A small helical binder faces a mixed chemical problem on the SnoaL-like domain-containing protein from Pseudonocardia. The site combines greasy side chains, charged residues and loops with exposed backbone, so a binder must cover nonpolar surface while giving the polar groups suitable partners. All structures and binding outcomes here are computed, and none has been measured.

The target sequence is: MFEALAGALAAREWDTAAELYAEDVQVTNRFDPDGPVTKTGRAAVRDFFVGLGSKLDSLTIERPTLYPGSDPEYLTAEFDFAAIAGGGAAKFTLPAVFILRVRDGLIIESRDYIGPRQS

The starting design, a 65-residue minibinder with three helices, is: SEELQRALEYAAWIFLFSKDDRKLEEALNEFYEVIENANEEDREEWGPIFIALVPAVIRHLRARQ

A model of the two together, with the target as the first chain:
């Protein structure tokens, strides 16, 4: 499941990535530079992935570590987003943690904590 | 240089997630300033990276008009 998300993003299959999320999913980016942002619904998640794809040449998940919660629906993923932009010239990583709630093989809630690295 | 890499990461983070065009412009200006204040070796390495990134940002900003 998390591996399927990673594979879809690397393949630039934005619909496939969004289908891993429940139709009524809630995704909160707690570290959004504009203040915390919540996306509601699979369509909003899809639009966000399409938006990332329009800005980047490549987006991959690197070095994932998965931490199962005591509640079996919860899974925390710690990883680096590795990205390439500017026709291959700009390469960077953003450390990330997703706290995922999963039901029936779908992500029903995600709390996202994404970069940038501090000094 | 760690400072240059962090400046790129910050600008990229703003580029990817912020809807505020002023924040993006400010982040790119800060990245440019870090490059301009760097030693000659770093300026030669990082100047082309900044220049390659700018068209992608401009294309994104124009698509939002």
């Amino acid at each position: 499941m998390f591996e399927a998300l990673a594979g879809a993003l690397a393949a630039r299959e934005w619909d496939t990535a969004a289908e891993l999320y429940a139709e009524d999913v809630q995704v909160t980016n707690r570290f959004d530079p504009d203040g915390p942002v919540t996306k509601t619904g699979r369509a909003a998640v899809r639009d966000f992935f399409v938006g990332l794809g329009s800005k980047l040449d490549s987006l991959t998940i690197e070095r994932p570590t998965l931490y199962p919660g005591s509640d079996p629906e919860y899974l925390t993923a710690e990883f680096d987003f590795a990205a390439i932009a500017g026709g291959g010239a700009a390469k960077f990583t953003l450390p990330a943690v997703f706290i995922l709630r999963v039901r029936d093989g779908l992500i029903i809630e995600s709390r996202d904590y994404i970069g940038p690295r501090q000094s | 240089s760690e400072e240059l890499q962090r400046a790129l990461e910050y600008a990229a983070w703003i580029f990817l997630f912020s809807k505020d065009d002023r924040k993006l412009e400010e982040a790119l200006n800060e990245f440019y300033e870090v490059i301009e204040n760097a030693n000659e070796e770093d300026r030669e390495e990082w100047g082309p990276i900044f220049i390659a990134l700018v068209p992608a940002v401009i294309r994104h900003l124009r698509a939002r008009q």

Every replacement is in the binder. Each mutant is made from, and compared with, the best design so far, called the current lead.

## Mutant 1

What is the predicted verdict on A56D? Beneficial. In helix 3, A56 has no steady target contact, whereas aspartate hydrogen-bonds to the backbone of target G86, plausibly anchoring the helix to that loop. Binder Q5 also gains a hydrogen bond to the target's K91 backbone, and binder R6 settles against target R117 despite their like charges. This becomes the current lead.

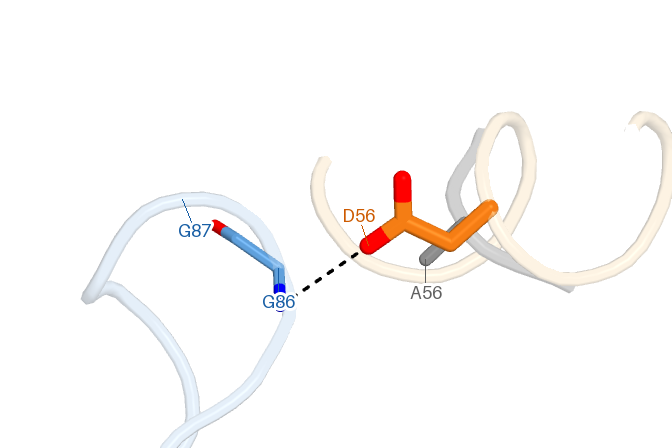
A56D near target G86 and G87, with the old side chain gray, the new one orange and target residues blue. In every panel, a dashed line is a polar contact in that particular model; the text counts only contacts that most of the models share.

## Mutant 2

Should we expect L8Y/E9K to leave binding intact, or change it? Change it, much for the worse, with no reliable pose predicted. In helix 1, L8 packs against target A90 and F92, and E9 forms a salt bridge with target R117. Lysine could repel that arginine and tyrosine could crowd the nonpolar patch, but the effects cannot be separated.

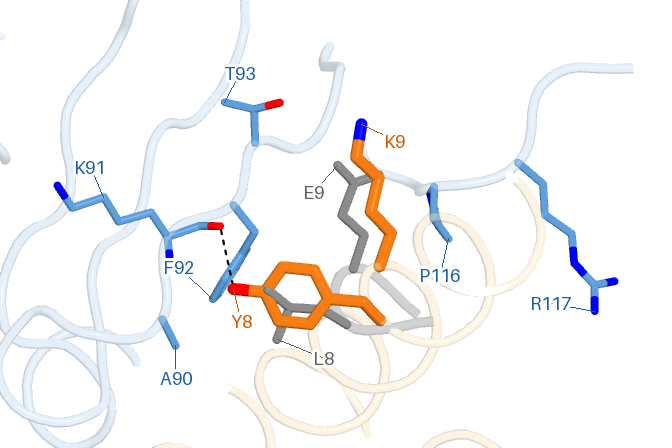
L8Y/E9K with target A90, F92 and R117.

## Mutant 3

Is F50R bad news for binding? Yes, predicted binding suffers. Neither side chain at this helix 3 position touches the target steadily, so the contacts offer no explanation. Exchanging an aromatic ring for a charge may disturb the binder's own packing.

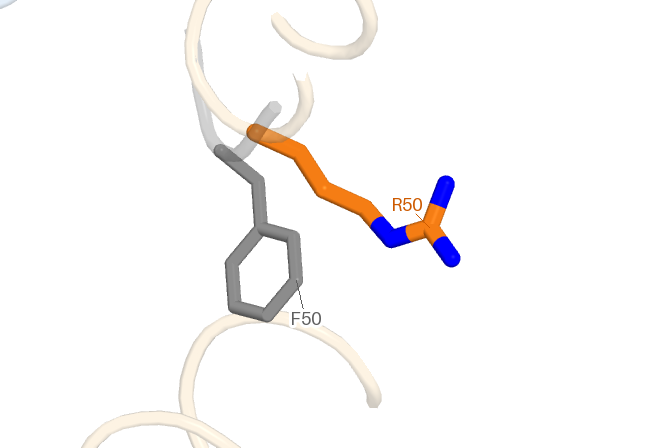
F50R, with no target residue close enough to draw.

## Mutant 4

Would I14M make the modelled binding worse or better? Neither. Both nonpolar side chains reach from helix 1 to target P33, so methionine seems an adequate substitute. Binder L8 and L53 lose some packing on target A90, and L53 on target A85, at no evident cost. The current lead stays.

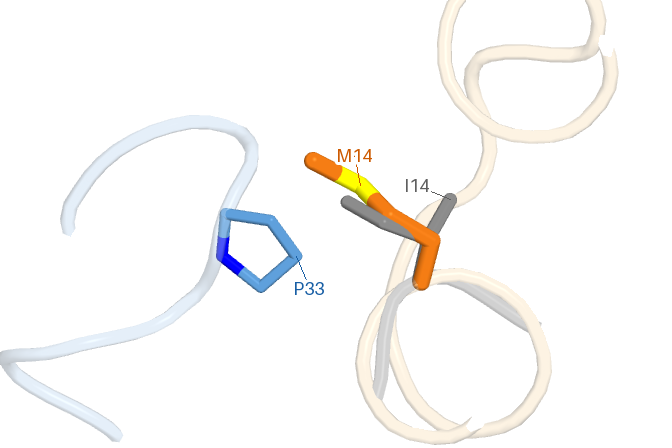
I14M beside target P33.

## Mutant 5

How is E9Y/W13M/F17I predicted to fare? Very badly, and the complex cannot be modelled with confidence. These helix 1 replacements remove the charge that pairs with target R117 and two aromatic rings. W13 covers target P33, G115 and P116 and hydrogen-bonds to the I114 backbone, while F17 meets target P33, F48 and I114. Any of these losses could matter.

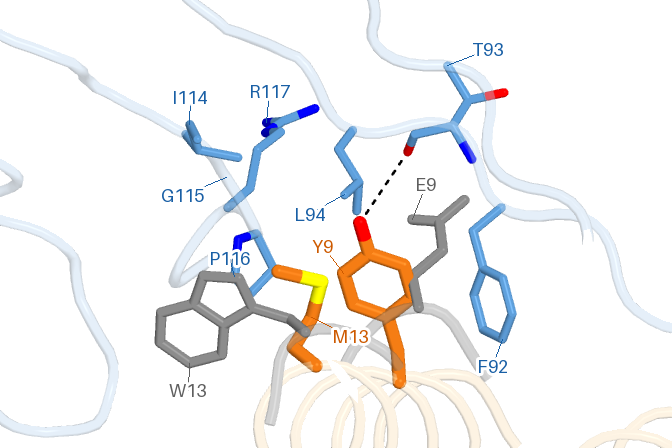
E9Y and W13M with target I114, G115, P116 and R117.

## Mutant 6

Should we expect D20A to alter binding? No, it is predicted to stay about the same. D20, in the loop after helix 1, lies near the like charge of target D34, which alanine only grazes. The repulsion may be too mild to matter, and the replacement is not kept.

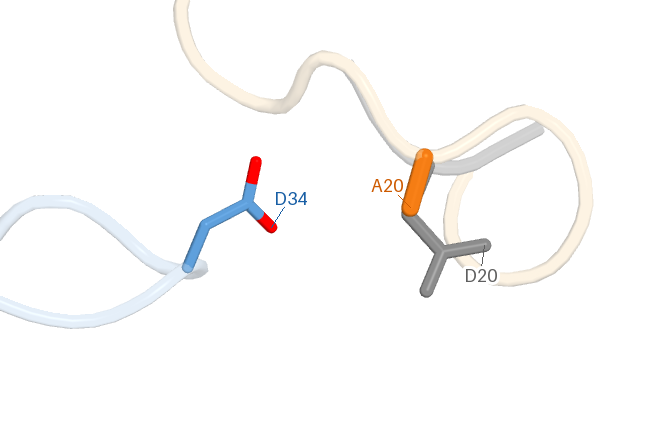
D20A beside target D34.

## Mutant 7

Does E9D/A12I spell trouble? Yes, predicted binding drops sharply. Aspartate keeps the salt bridge to target R117, and isoleucine, like alanine, packs on target F92. However, binder L8 loses F92 and binder R6 leaves R117. The bulkier isoleucine may wedge helix 1 away, though this pair cannot establish that.

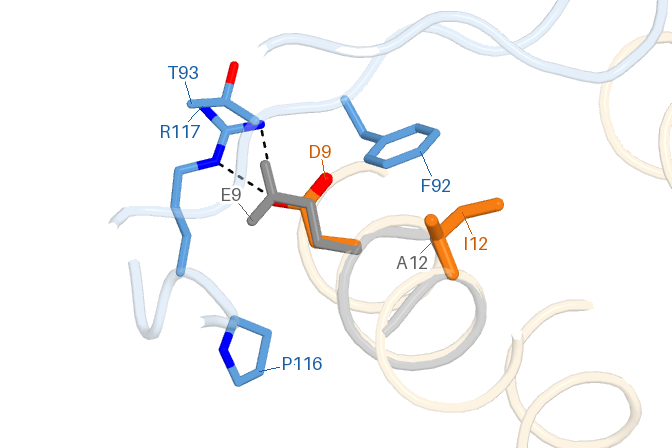
E9D/A12I with target F92 and R117.

## Mutant 8

Hypothetically, would A12G/I51E weaken or strengthen binding? Strengthen it, in the model. Glycine all but gives up alanine's contact with target F92, while binder W13 gains packing on target L94. Perhaps less bulk lets helix 1 seat differently. Position 51, in helix 3, has no steady target contact either way but may still contribute. Despite binder L8 and L53 losing some packing around target A90, this becomes the current lead.

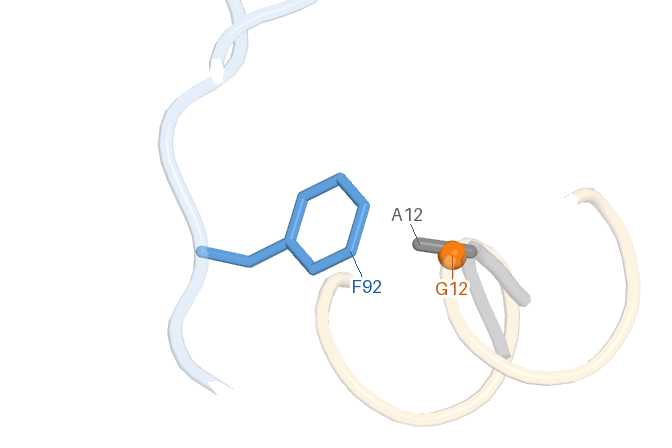
A12G beside target F92.

## Mutant 9

What is the computed verdict on E9D/I58V/H60V? Beneficial. The shorter aspartate retains the bridge to target R117 and adds a hydrogen bond to the target's T93 backbone. In helix 3, valine takes over histidine's packing on target K55, and position 58 still makes no steady contact. Binder R59 gains a hydrogen bond to the target's S54 backbone, L8 regains target A90, and R6 moves away from target R117.

No single replacement can claim the gain, but E9D appearing here makes A12I the likelier culprit in mutant 7. All three enter the current lead.

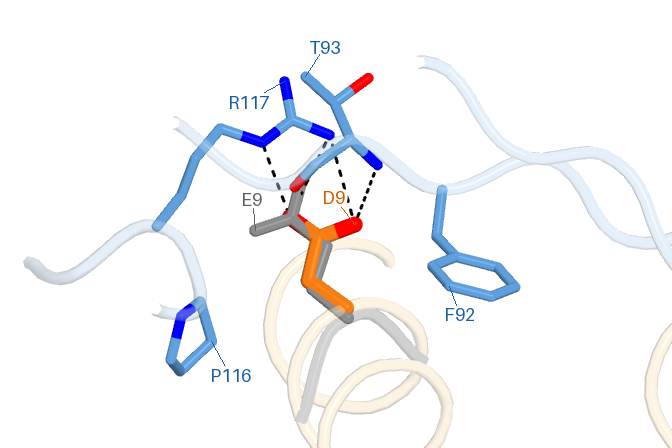
E9D with target T93 and R117.

## Mutant 10

Should we expect R6E/G12A/I14L to preserve binding? No, it is predicted to worsen. Along helix 1, glutamate keeps arginine's contact with target Q118 and adds hydrogen bonds to S119, alanine restores packing on target F92, and leucine still meets target P33. Yet binder D9 loses its bond to target T93. The added contacts apparently do not compensate, consistent with a preference for little bulk at position 12.

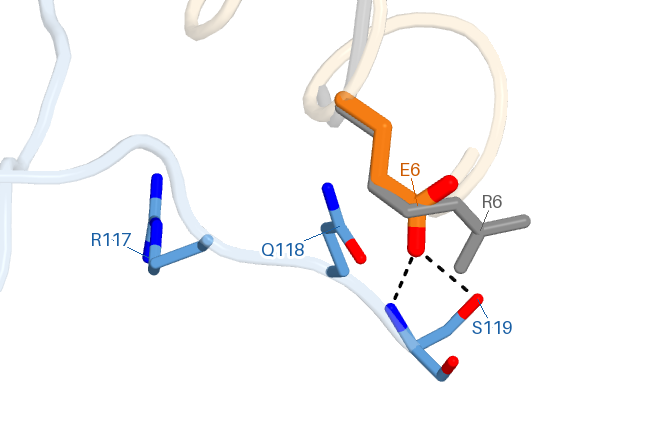
R6E with target R117, Q118 and S119.

## Mutant 11

Is W13I bad news? Yes, the predicted loss is large. Isoleucine still packs on target L94, G115 and P116, but loses P33 and the hydrogen bond to the I114 backbone. This lone replacement suggests that being nonpolar is not enough here: tryptophan offers both a broad ring and an NH donor.

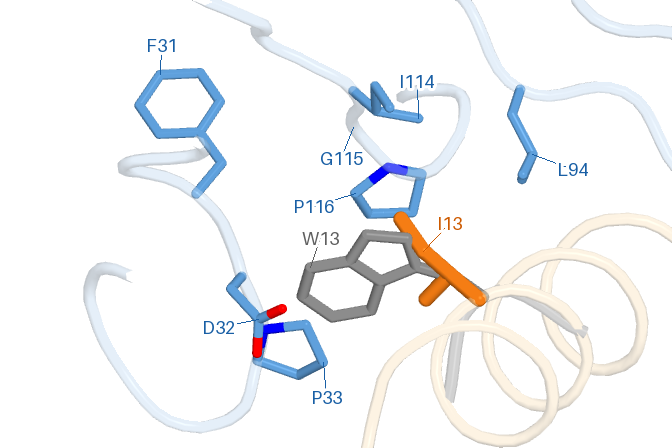
W13I among target P33, L94, I114, G115 and P116.

## Mutant 12

Would Q5W/D9E/K19R bind worse or better in the model? Worse. Tryptophan at the start of helix 1 loses glutamine's hydrogen bond to the target's K91 backbone. Glutamate keeps the bridge to target R117 but loses the T93 bond, and binder L8 slips off target A90. In the loop, arginine retains lysine's backbone bond to target D34 and adds salt bridges to D32 and D34. These gains seem unable to offset the losses along the target strand.

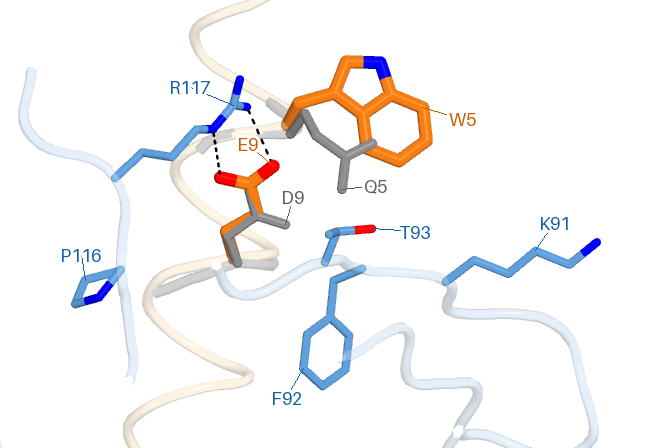
Q5W and D9E with target K91, T93 and R117.

## Mutant 13

What is the prediction for L8E/F17W/S18R? Strongly detrimental, with no dependable binding pose. Glutamate puts a charge where leucine covers target A90 and F92. Tryptophan enlarges the ring facing target P33, F48 and I114, and arginine displaces a small loop serine that packs on P33 and hydrogen-bonds to D34. Charge burial and crowding are both plausible causes.

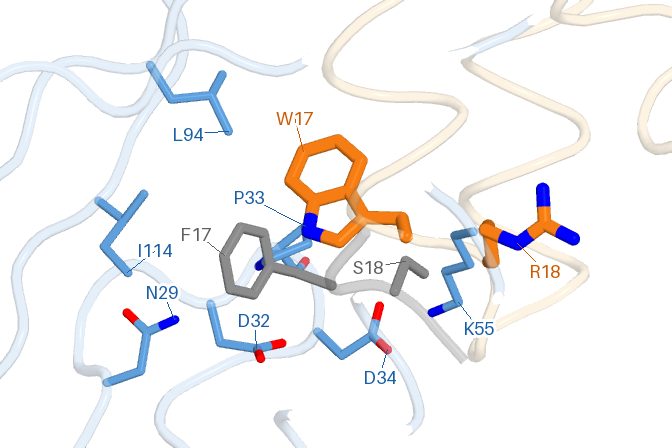
F17W and S18R near target P33, D34 and I114, with the mutant laid onto the earlier design's pose.

## Mutant 14

Should we expect E40P/E41A to change binding? No, the prediction is essentially unchanged. Both positions lie near the start of helix 3, where proline is often tolerated, and neither contacts the target steadily before or after. The current lead stays.

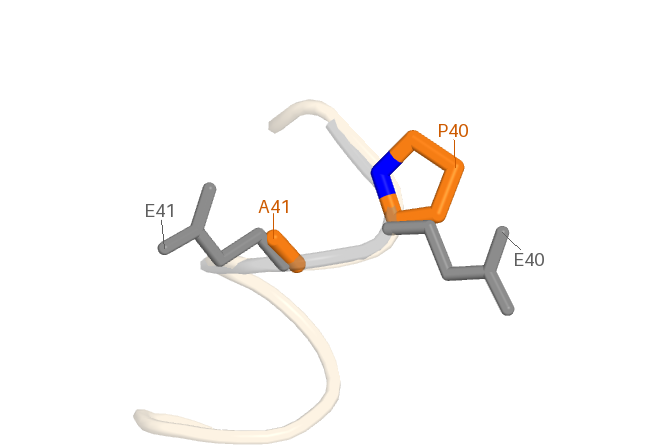
E40P/E41A, with no target residue near enough to draw.

## Mutant 15

Does W13I/K23I hurt? Yes, predicted binding falls steeply. I13 packs on target I114 but again lacks tryptophan's hydrogen bond and P33 contact. In helix 2, isoleucine gives up lysine's salt bridge to target D34 and hydrogen bond to the P33 backbone. Since W13I alone is so costly, the share due to K23I is unclear.

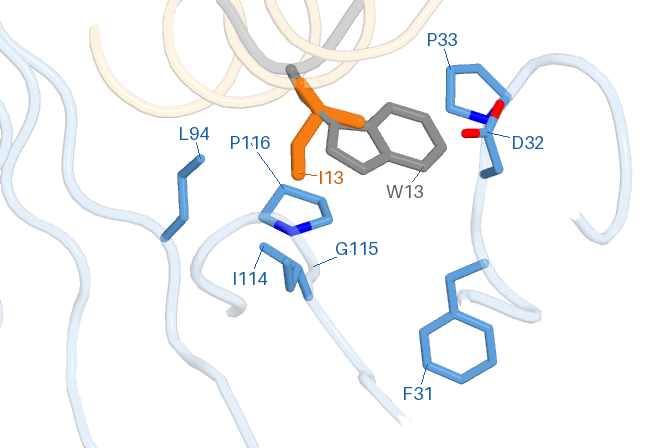
W13I with target P33, L94, I114 and P116.

## Mutant 16

Hypothetically, would K23R/L53H/D56N help or harm? The model predicts severe harm. Arginine keeps the bridge to target D34 but loses the P33 backbone bond. Histidine, like leucine, only brushes target A90, and asparagine loses aspartate's bond to target G86. Binder S18 and I49 also lose packing on target P33 and A89, respectively. Even conservative replacements may therefore disrupt hydrogen-bond geometry, though none is isolated here.

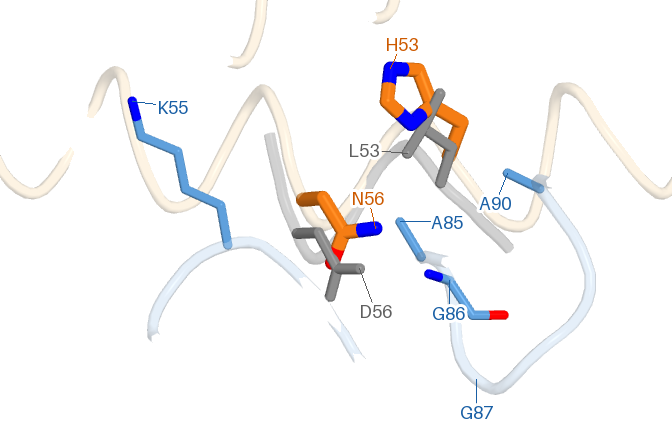
L53H and D56N with target A85, G86 and A90.

## Mutant 17

What is the modelled verdict on I14M/F17W/R64N? Detrimental. Methionine keeps the contact with target P33, and tryptophan keeps phenylalanine's contacts while adding target L94. Asparagine removes a like charge near target K55 at the end of helix 3. These contacts do not explain the decline. I14M was neutral in an earlier lead, which points tentatively to the other two.

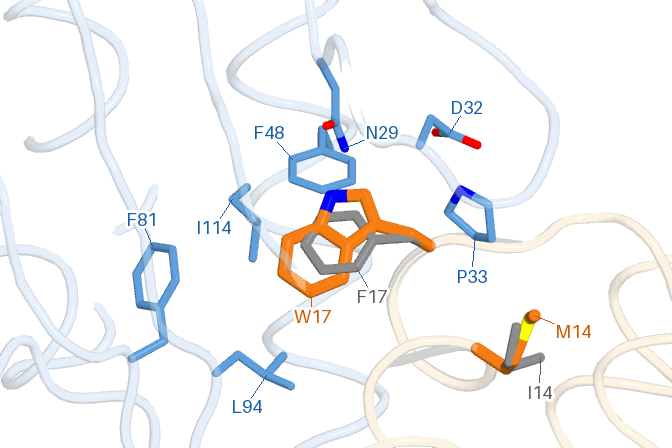
I14M and F17W with target P33, F48, L94 and I114.

## The resulting design

The best design is mutant 9, carrying E9D/A12G/I51E/A56D/I58V/H60V. Its interface is confidently modelled, and it is predicted to bind far better than the start.

Its sequence is: SEELQRALDYAGWIFLFSKDDRKLEEALNEFYEVIENANEEDREEWGPIFEALVPDVVRVLRARQ

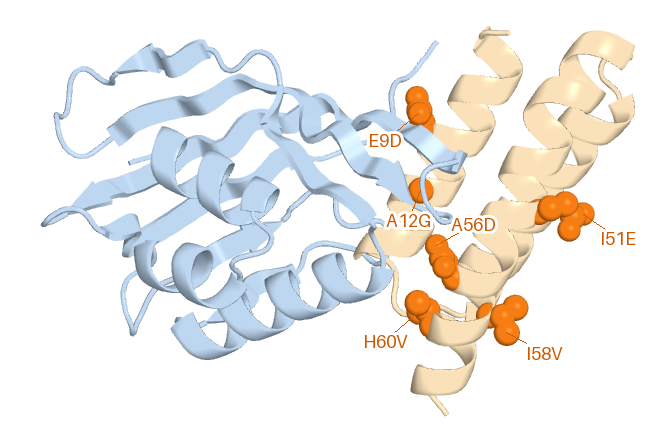
The final complex, with the target pale blue, the binder pale orange and side chains that differ from the start as orange spheres.

The predictions favor a nonpolar face on helix 1, with W13 spanning target P33, L94, G115 and P116 and bonding to the I114 backbone. Beside it, binder F17 meets target F48 and I114, while L8 and L16 cover target F92. Position 12 seems best kept tiny.

Around this face they favor well-placed polar groups: binder D56 at the target's G86 backbone, D9 at T93 and R117, Q5 at the K91 backbone, and S18 and K23 at the P33–D34 loop. Single replacements support W13 and D56 most directly, while the other preferences rest on contacts and combined changes.

They disfavor isoleucine at binder position 13, arginine at 50 and, less certainly, bulk at 12, loss of the acid at 9, a polar residue at 8 or a different side chain at 17. On this target, extra contacts are not predicted to make up reliably for lost backbone hydrogen bonds.